The target is a putative nucleic acid-binding protein containing a PIN domain, from Cyanophyceae.

Target sequence: MSVKFLLDTNIISESIKLQPSDIFLAHFRQNLEESAIASVTWHELLYGLYRLPESRRKRTLSDYLTQVIQDKTLILPYCHAAAEWFAAERARLSALGRMPSYPDGQIAAIAKVHNLILVTRNVSDYADFDGLTIENWFV

Starting nanobody sequence: QLQLVESGGGLVQAGGSMRLSCAASGSNDYFPMGWHRQAPGKQRELVAAILYGFPVYDDSVKGRFTISRDNTKNTVYLQMNSLKVEDTAVYYCARGDYDDDSDGEYWGQGTQVTVSS

This is the structural model for those sequences.
Amino acid sequence: MSVKFLLDTNIISESIKLQPSDIFLAHFRQNLEESAIASVTWHELLYGLYRLPESRRKRTLSDYLTQVIQDKTLILPYCHAAAEWFAAERARLSALGRMPSYPDGQIAAIAKVHNLILVTRNVSDYADFDGLTIENWFV
Amino acid sequence: QLQLVESGGGLVQAGGSMRLSCAASGSNDYFPMGWHRQAPGKQRELVAAILYGFPVYDDSVKGRFTISRDNTKNTVYLQMNSLKVEDTAVYYCARGDYDDDSDGEYWGQGTQVTVSS
């Protein structure tokens, strides 16, 4: 398996919108099988699903998450190495007054320790992290 | 008001092929669309769907059925090859393009597919 990308949560959310960008969809469909998501992203997706009342929308989303996202991506844990990297990075950024959110820090750390390209719509949320390669699939 | 119109059903011999079509009226959206079937005395079950651009299939039809979508016509097709008597059912087109508060699923009226031995 050759994984190149780590997709943040908003990338998965965009894939289920009524009118997703055609540019985004082309990237997403082309690269999904070479992509991973962080365990915290998977947590957020499942939490969003489990909050929904029983409905056709919930069943459709459940099928999408299991048969497409879980089937075609690698779900990566917040491992020991990621925790060490983020601890140092969080301390550095805190000293600059630029403390990242804990979920964003976990996502960045997983991307860093696996040498993955972090794919996000919100490039500015990750711009302060050292050594990340970031792509925005909406351009 | 969204309407789903199925076509293409009928009688076919086992081993044969058939193509179902489902045209949706209204706006051309990326909402999931697909096919369910109901055999006599059975509950309605998923056959195939396109979920946000990705086809998914029930295990019983994988490799034999292909779902596709023509976004310019807002139409979903089900190509059914290597048909078996067990595929005999009423096939319903469905669309899940609603708000999460909706009680309703949009269903077509169904089209009979009969596979004879």

All structures and outcomes here are computed predictions about the binding interface, not measurements.

## Trial 1: Position 51

Problem: In the nanobody's CDR2 loop, Leu51 rests against target Asp63 and Tyr64. What does changing leucine 51 to aspartate do?

Solution: It is predicted to impair binding greatly relative to the starting design, which remains the baseline. No reliable bound arrangement emerges. A negative charge probably fits poorly beside the target's acidic Asp63 and aromatic Tyr64.

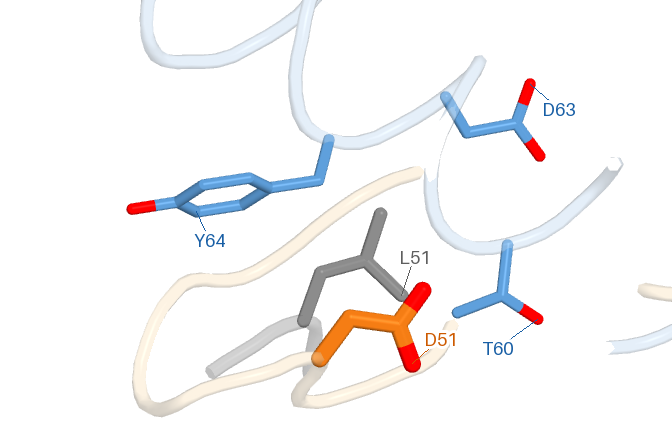
Leucine 51 to aspartate, with the old side chain gray, the new one orange, and target Thr60, Asp63 and Tyr64 blue. In every panel, a dashed line is a polar contact in that particular model; the discussion ignores those that don't recur across predictions.

## Trial 2: Positions 30 and 53

Problem: Binder Tyr30, in CDR1, contacts target Pro20 and Leu25, while Gly53 grazes target Arg29. What follows from changing tyrosine 30 to isoleucine and glycine 53 to glutamine?

Solution: The pair is expected to hurt, and the binder's placement becomes uncertain. Lost aromatic contact or crowding at the former glycine could be responsible.

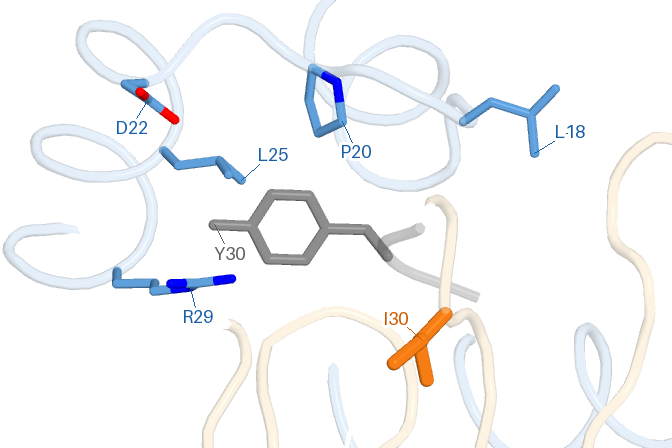
Tyrosine 30 to isoleucine, overlaid on the baseline pose, with target Leu18, Pro20, Asp22, Leu25 and Arg29.

## Trial 3: Position 54

Problem: CDR2's Phe54 nestles among target Phe28, Arg29, Leu32, Val68 and Lys72. How does phenylalanine 54 to leucine fare?

Solution: The predicted effect is strongly negative, with no dependable pose. Leucine is also hydrophobic, so this helical patch likely needs the ring's size and flat shape.

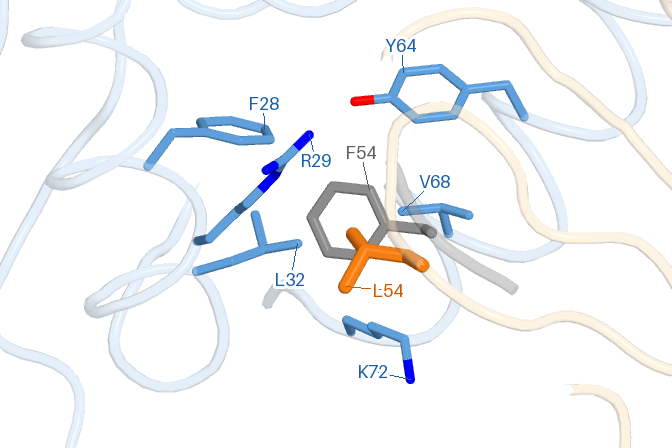
Phenylalanine 54 to leucine, with target Phe28, Arg29, Leu32, Tyr64, Val68 and Lys72.

## Trial 4: Position 56

Problem: CDR2's Val56 touches target Gln67. What does valine 56 to leucine do?

Solution: Predicted binding is essentially unchanged, and the baseline stays. Leucine still meets only Gln67, so its extra carbon apparently adds little. Elsewhere, the binder's Gly96 backbone gains a hydrogen bond to target Thr60, and Asp99 reaches target Arg57.

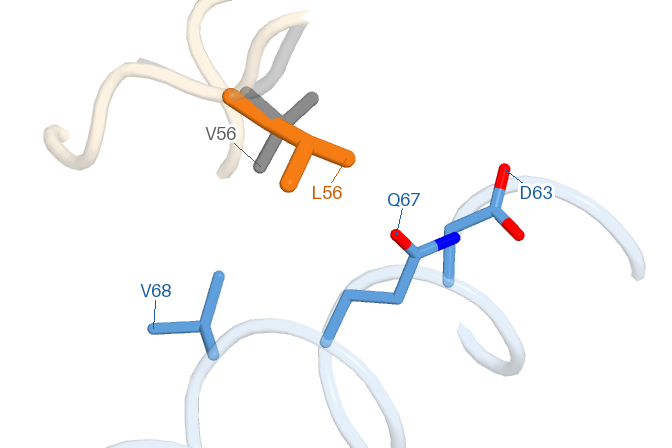
Valine 56 to leucine, with target Asp63, Gln67 and Val68.

## Trial 5: Positions 51 and 52

Problem: Binder Leu51 contacts target Asp63 and Tyr64, and neighbouring Tyr52 lies against target Ile16, Thr60 and Tyr64. What happens on changing leucine 51 to tryptophan and tyrosine 52 to leucine?

Solution: Together they are expected to hurt badly, leaving no convincing complex. Tryptophan may be too bulky, or leucine may not fill the tyrosine's space.

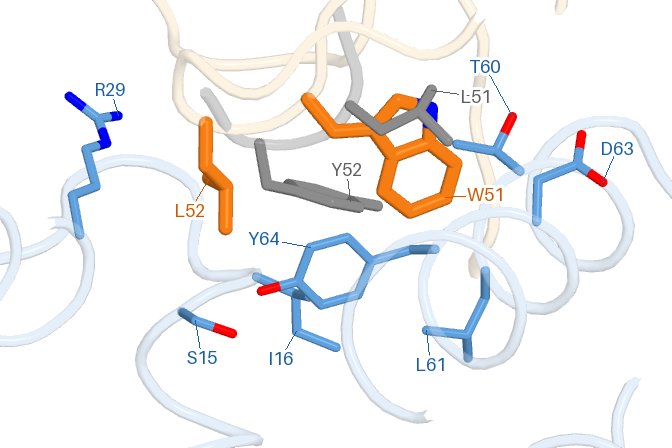
Leucine 51 to tryptophan and tyrosine 52 to leucine, overlaid on the baseline pose near target Ile16, Thr60, Asp63 and Tyr64.

## Trial 6: Position 56

Problem: Binder Val56 sits against target Gln67. How does valine 56 to isoleucine fare?

Solution: It is predicted to improve binding and enters the baseline. Ile56 reaches target Asp63 as well as Gln67. Binder Tyr52 picks up target Ser15, although Glu105 loses its salt bridge to target Arg59. Unlike leucine, isoleucine adds a carbon while keeping valine's branching near the backbone, which may aim it better at the helix.

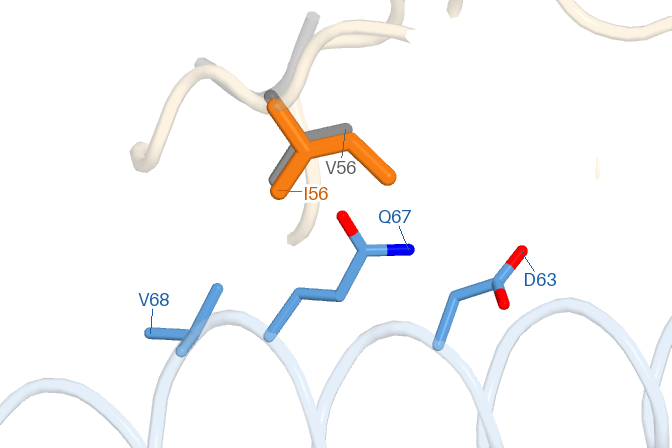
Valine 56 to isoleucine, with target Asp63, Gln67 and Val68.

## Trial 7: Positions 32 and 95

Problem: CDR1's Pro32 touches target Thr60, and CDR3's Arg95 makes a backbone hydrogen bond to target Arg56. What comes of changing proline 32 to tyrosine and arginine 95 to tyrosine?

Solution: The predicted effect is positive, and both substitutions carry forward. The binder shifts, with Tyr32 covering target Arg56 and Thr60 while Tyr95 has no stable partner. Binder Phe31 moves from target Leu18 to Arg56 and Arg57, and binder Asp29 takes up Leu18. Contacts with target Leu25 and Ser15 lapse. Aromatic rings lie well against arginine, which may explain the gain, though neither substitution is tested alone.

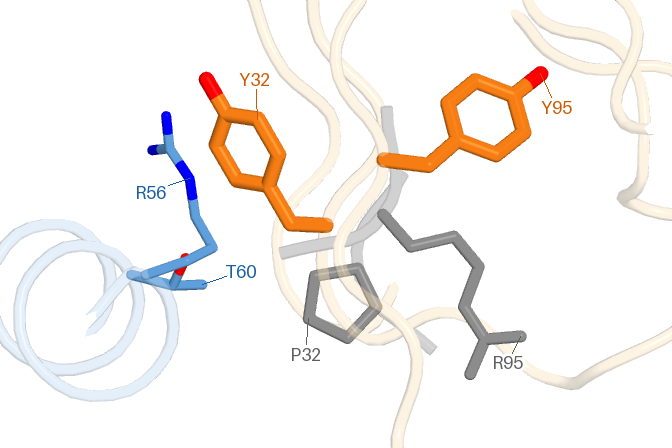
Proline 32 to tyrosine and arginine 95 to tyrosine, with target Arg56 and Thr60.

## Trial 8: Positions 29, 51 and 95

Problem: Binder Asp29 touches target Leu18, Leu51 meets target Thr60, Asp63 and Tyr64, and binder Tyr95 lacks a consistent contact. What results from aspartate 29 to asparagine, leucine 51 to alanine and tyrosine 95 to arginine?

Solution: The combination is expected to help and becomes the baseline. Asn29 keeps Leu18, Ala51 only brushes Thr60 and Tyr64, and the restored Arg95 has no regular partner. Binder Ile56 regains target Asp63, and the binder's Tyr57 backbone hydrogen-bonds to target Gln67. The small alanine may let CDR2 settle against the helix, but its contribution is not isolated.

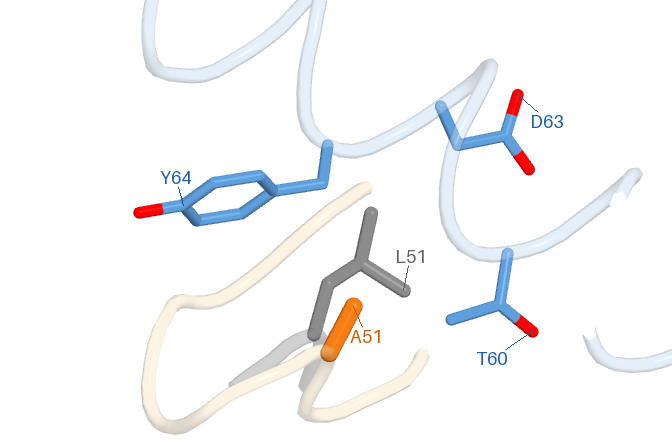
Leucine 51 to alanine, with target Thr60, Asp63 and Tyr64.

## Trial 9: Positions 32 and 56

Problem: Binder Tyr32 covers target Arg56 and Thr60, and binder Ile56 meets target Asp63 and Gln67. How do tyrosine 32 to asparagine and isoleucine 56 to leucine fare?

Solution: They are predicted to impair binding severely. Leu56 adds target Tyr64, but Asn32 disengages, binder Phe31 loses target Arg56 and Arg57, and binder Asn29 loses target Leu18. Removing the ring plausibly loosens CDR1, and giving up isoleucine may add to the cost.

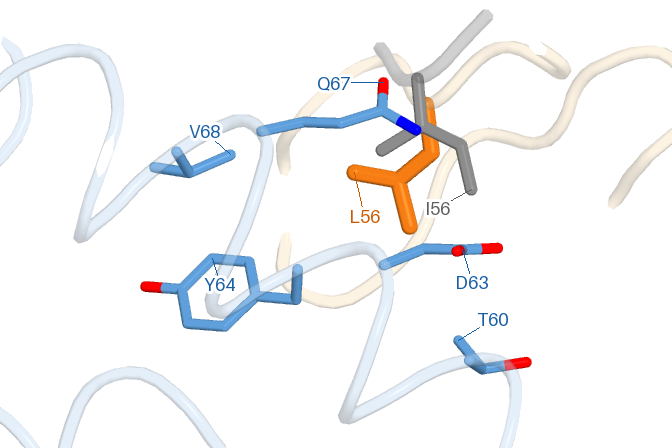
Isoleucine 56 to leucine, with target Asp63, Tyr64 and Gln67.

## Trial 10: Positions 32, 52 and 97

Problem: Binder Tyr32 contacts target Arg56 and Thr60, while Tyr52 contacts target Ile16, Thr60, Leu61 and Tyr64. CDR3's Asp97 grazes target Arg57. What follows from tyrosine 32 to glutamine, tyrosine 52 to phenylalanine and aspartate 97 to proline?

Solution: The predicted effect is negative. Gln32 keeps its partners and hydrogen-bonds to Thr60, Phe52 adds Arg57, and Pro97 makes no lasting contact. Binder Tyr98 trades hydrogen bonds with target Lys17 and Arg57 for one with Leu18, suggesting that proline may distort CDR3.

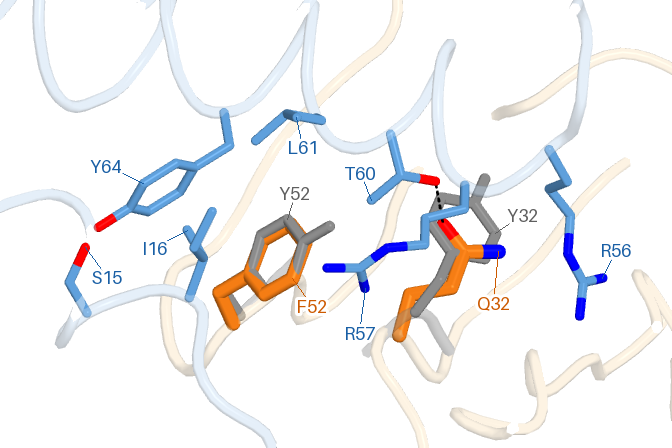
Tyrosine 32 to glutamine and tyrosine 52 to phenylalanine, with target Ile16, Arg56, Arg57, Thr60 and Tyr64.

## Trial 11: Positions 52 and 105

Problem: Binder Tyr52 lies against target Ile16, Thr60, Leu61 and Tyr64, and in this baseline CDR3's Glu105 forms a salt bridge with target Arg59. What do tyrosine 52 to phenylalanine and glutamate 105 to leucine do?

Solution: They are expected to hurt. Phe52 keeps the same partners, while Leu105 meets target Arg56, which binder Tyr32 no longer touches. Losing the charge pair is a likely cause, although tyrosine's hydroxyl may also matter.

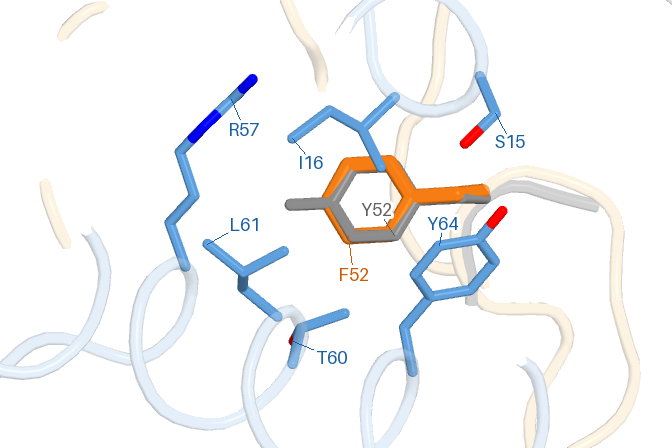
Tyrosine 52 to phenylalanine, with target Ile16, Thr60, Leu61 and Tyr64.

## Trial 12: Position 55

Problem: CDR2's Pro55 only skims target Val68. What is the effect of proline 55 to valine?

Solution: The substitution is predicted to impair binding. Val55 finds no stable partner, and the backbone hydrogen bond from binder Tyr57 to target Gln67 disappears. Proline's rigidity probably helps shape the loop.

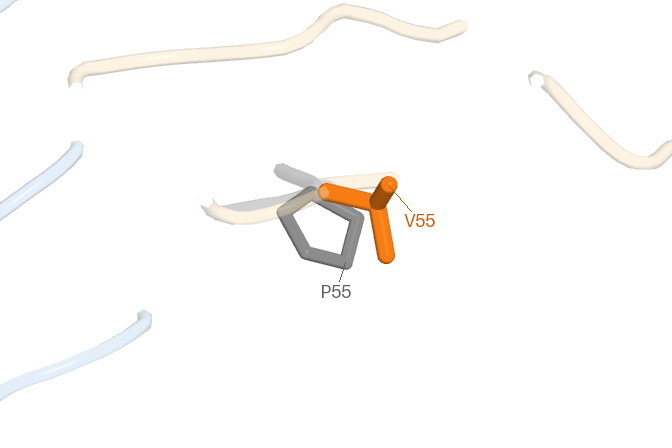
Proline 55 to valine, with no target residue near enough to draw.

## Trial 13: Positions 31 and 56

Problem: Binder Phe31 rests on target Arg56, Arg57 and Thr60, and binder Ile56 on target Asp63 and Gln67. How do phenylalanine 31 to aspartate and isoleucine 56 to glutamine fare?

Solution: A large negative effect is predicted, and the binder cannot be placed reliably. Although aspartate could attract the arginines, that apparently cannot offset losing two hydrophobic side chains.

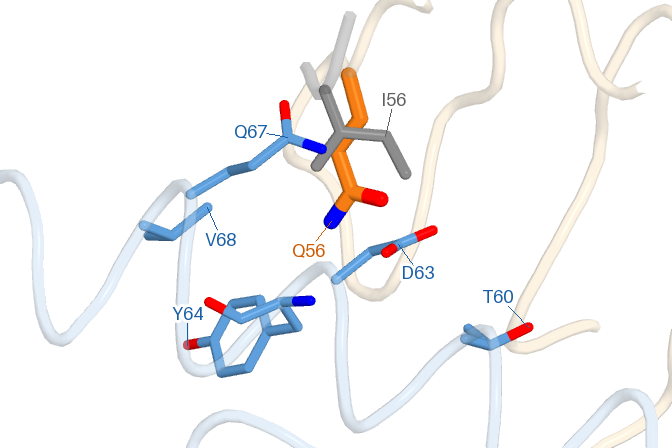
Isoleucine 56 to glutamine, with target Asp63, Tyr64 and Gln67.

## Trial 14: Positions 31 and 52

Problem: Binder Phe31 contacts target Arg56, Arg57 and Thr60, while Tyr52 contacts target Ile16, Thr60, Leu61 and Tyr64. What comes of phenylalanine 31 to glutamine and tyrosine 52 to phenylalanine?

Solution: This pair is expected to hurt. Phe52 holds its contacts, but Gln31 turns to target Lys17 and Leu18 and hydrogen-bonds to the Ile16 backbone. Binder Tyr98 loses its bonds to Ile16 and Lys17 and gains contacts with target Arg56 and Arg57. Glutamine may be competing for its place.

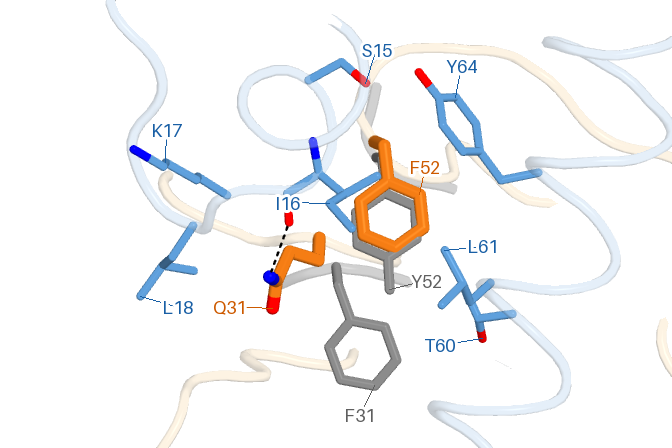
Phenylalanine 31 to glutamine and tyrosine 52 to phenylalanine, with target Ile16, Lys17, Leu18, Thr60 and Tyr64.

## Trial 15: Positions 98 and 103

Problem: CDR3's Tyr98 lies along target Ile16, Lys17 and Leu18, hydrogen-bonding to the backbone of the first two and, through its own backbone, to target Arg57. Binder Asp103 touches target Ser55. What do tyrosine 98 to leucine and aspartate 103 to tryptophan do?

Solution: They are predicted to impair binding greatly. Leu98 retains only Leu18, while Trp103 leans on target Arg56 and Arg57. Leucine has neither ring nor hydroxyl, a probable cause, though tryptophan may contribute.

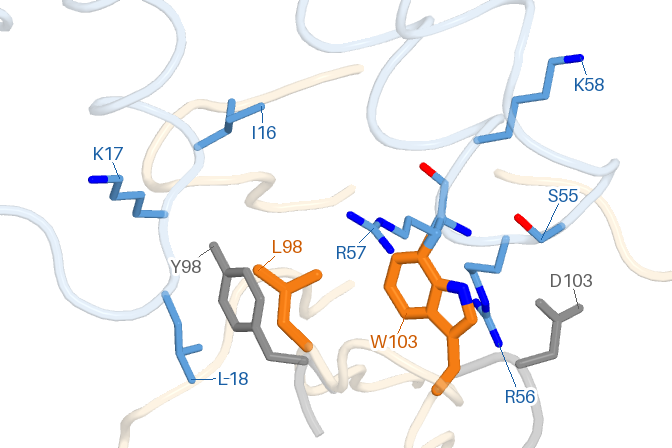
Tyrosine 98 to leucine and aspartate 103 to tryptophan, with target Ile16 through Leu18 and Ser55 through Lys58.

## Trial 16: Positions 96, 100 and 103

Problem: In CDR3, Gly96 grazes target Arg56, Asp100 grazes target Arg57, and Asp103 contacts target Ser55. What follows from glycine 96 to arginine, aspartate 100 to glutamate and aspartate 103 to threonine?

Solution: The predicted effect is negative. Arg96 touches target Arg56 and hydrogen-bonds to Thr60, but sits near the like-charged Arg59. Glu100 has no persistent contact, and Thr103's backbone bonds to Arg56. Binder Phe31 and Tyr32 lose Arg56, and Tyr98 loses its bond to Arg57. Repulsion and crowding may outweigh the new contacts.

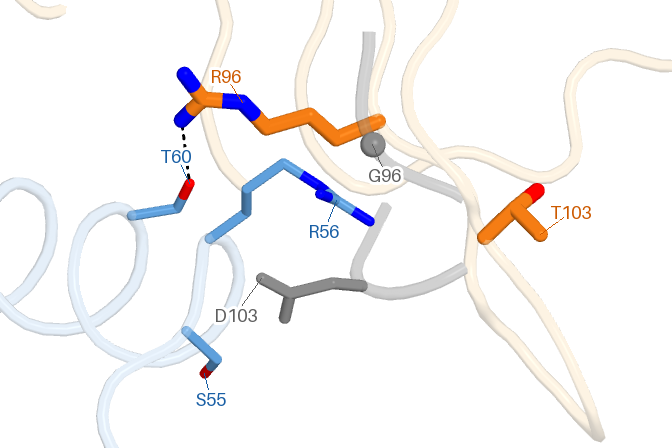
Glycine 96 to arginine and aspartate 103 to threonine, with target Ser55, Arg56 and Thr60.

## What the predictions favor

The best design comes from trial 8 and is predicted to bind far better than the start. It carries aspartate 29 to asparagine, proline 32 to tyrosine, leucine 51 to alanine and valine 56 to isoleucine.

Final sequence: QLQLVESGGGLVQAGGSMRLSCAASGSNNYFYMGWHRQAPGKQRELVAAIAYGFPIYDDSVKGRFTISRDNTKNTVYLQMNSLKVEDTAVYYCARGDYDDDSDGEYWGQGTQVTVSS

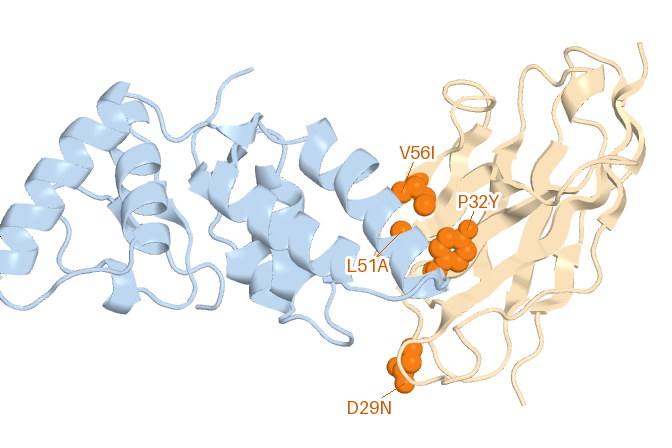
The final complex, with the target pale blue, the binder pale orange and the side chains that differ from the start as orange spheres.

In the binder's CDR2, single substitutions favor aromatic Phe54 against the target patch around Phe28, Leu32 and Val68, rigid Pro55, and branched, hydrophobic Ile56 beside target Asp63 and Gln67.

Combined substitutions give less certain support to aromatic Phe31 and Tyr32 against target Arg56 and Thr60, a small Ala51, and Tyr52 against target Ile16 and Tyr64. In CDR3, they favor Tyr98 bonding to the backbone of target Ile16 and Lys17, and acidic Glu105 opposite target Arg59.

The predictions disfavor aspartate at binder position 51 and leucine at 54. More tentatively, they argue against phenylalanine at 52, added positive charge near target Arg59, and replacing the rings at binder positions 31, 32, 52 and 98 with smaller side chains.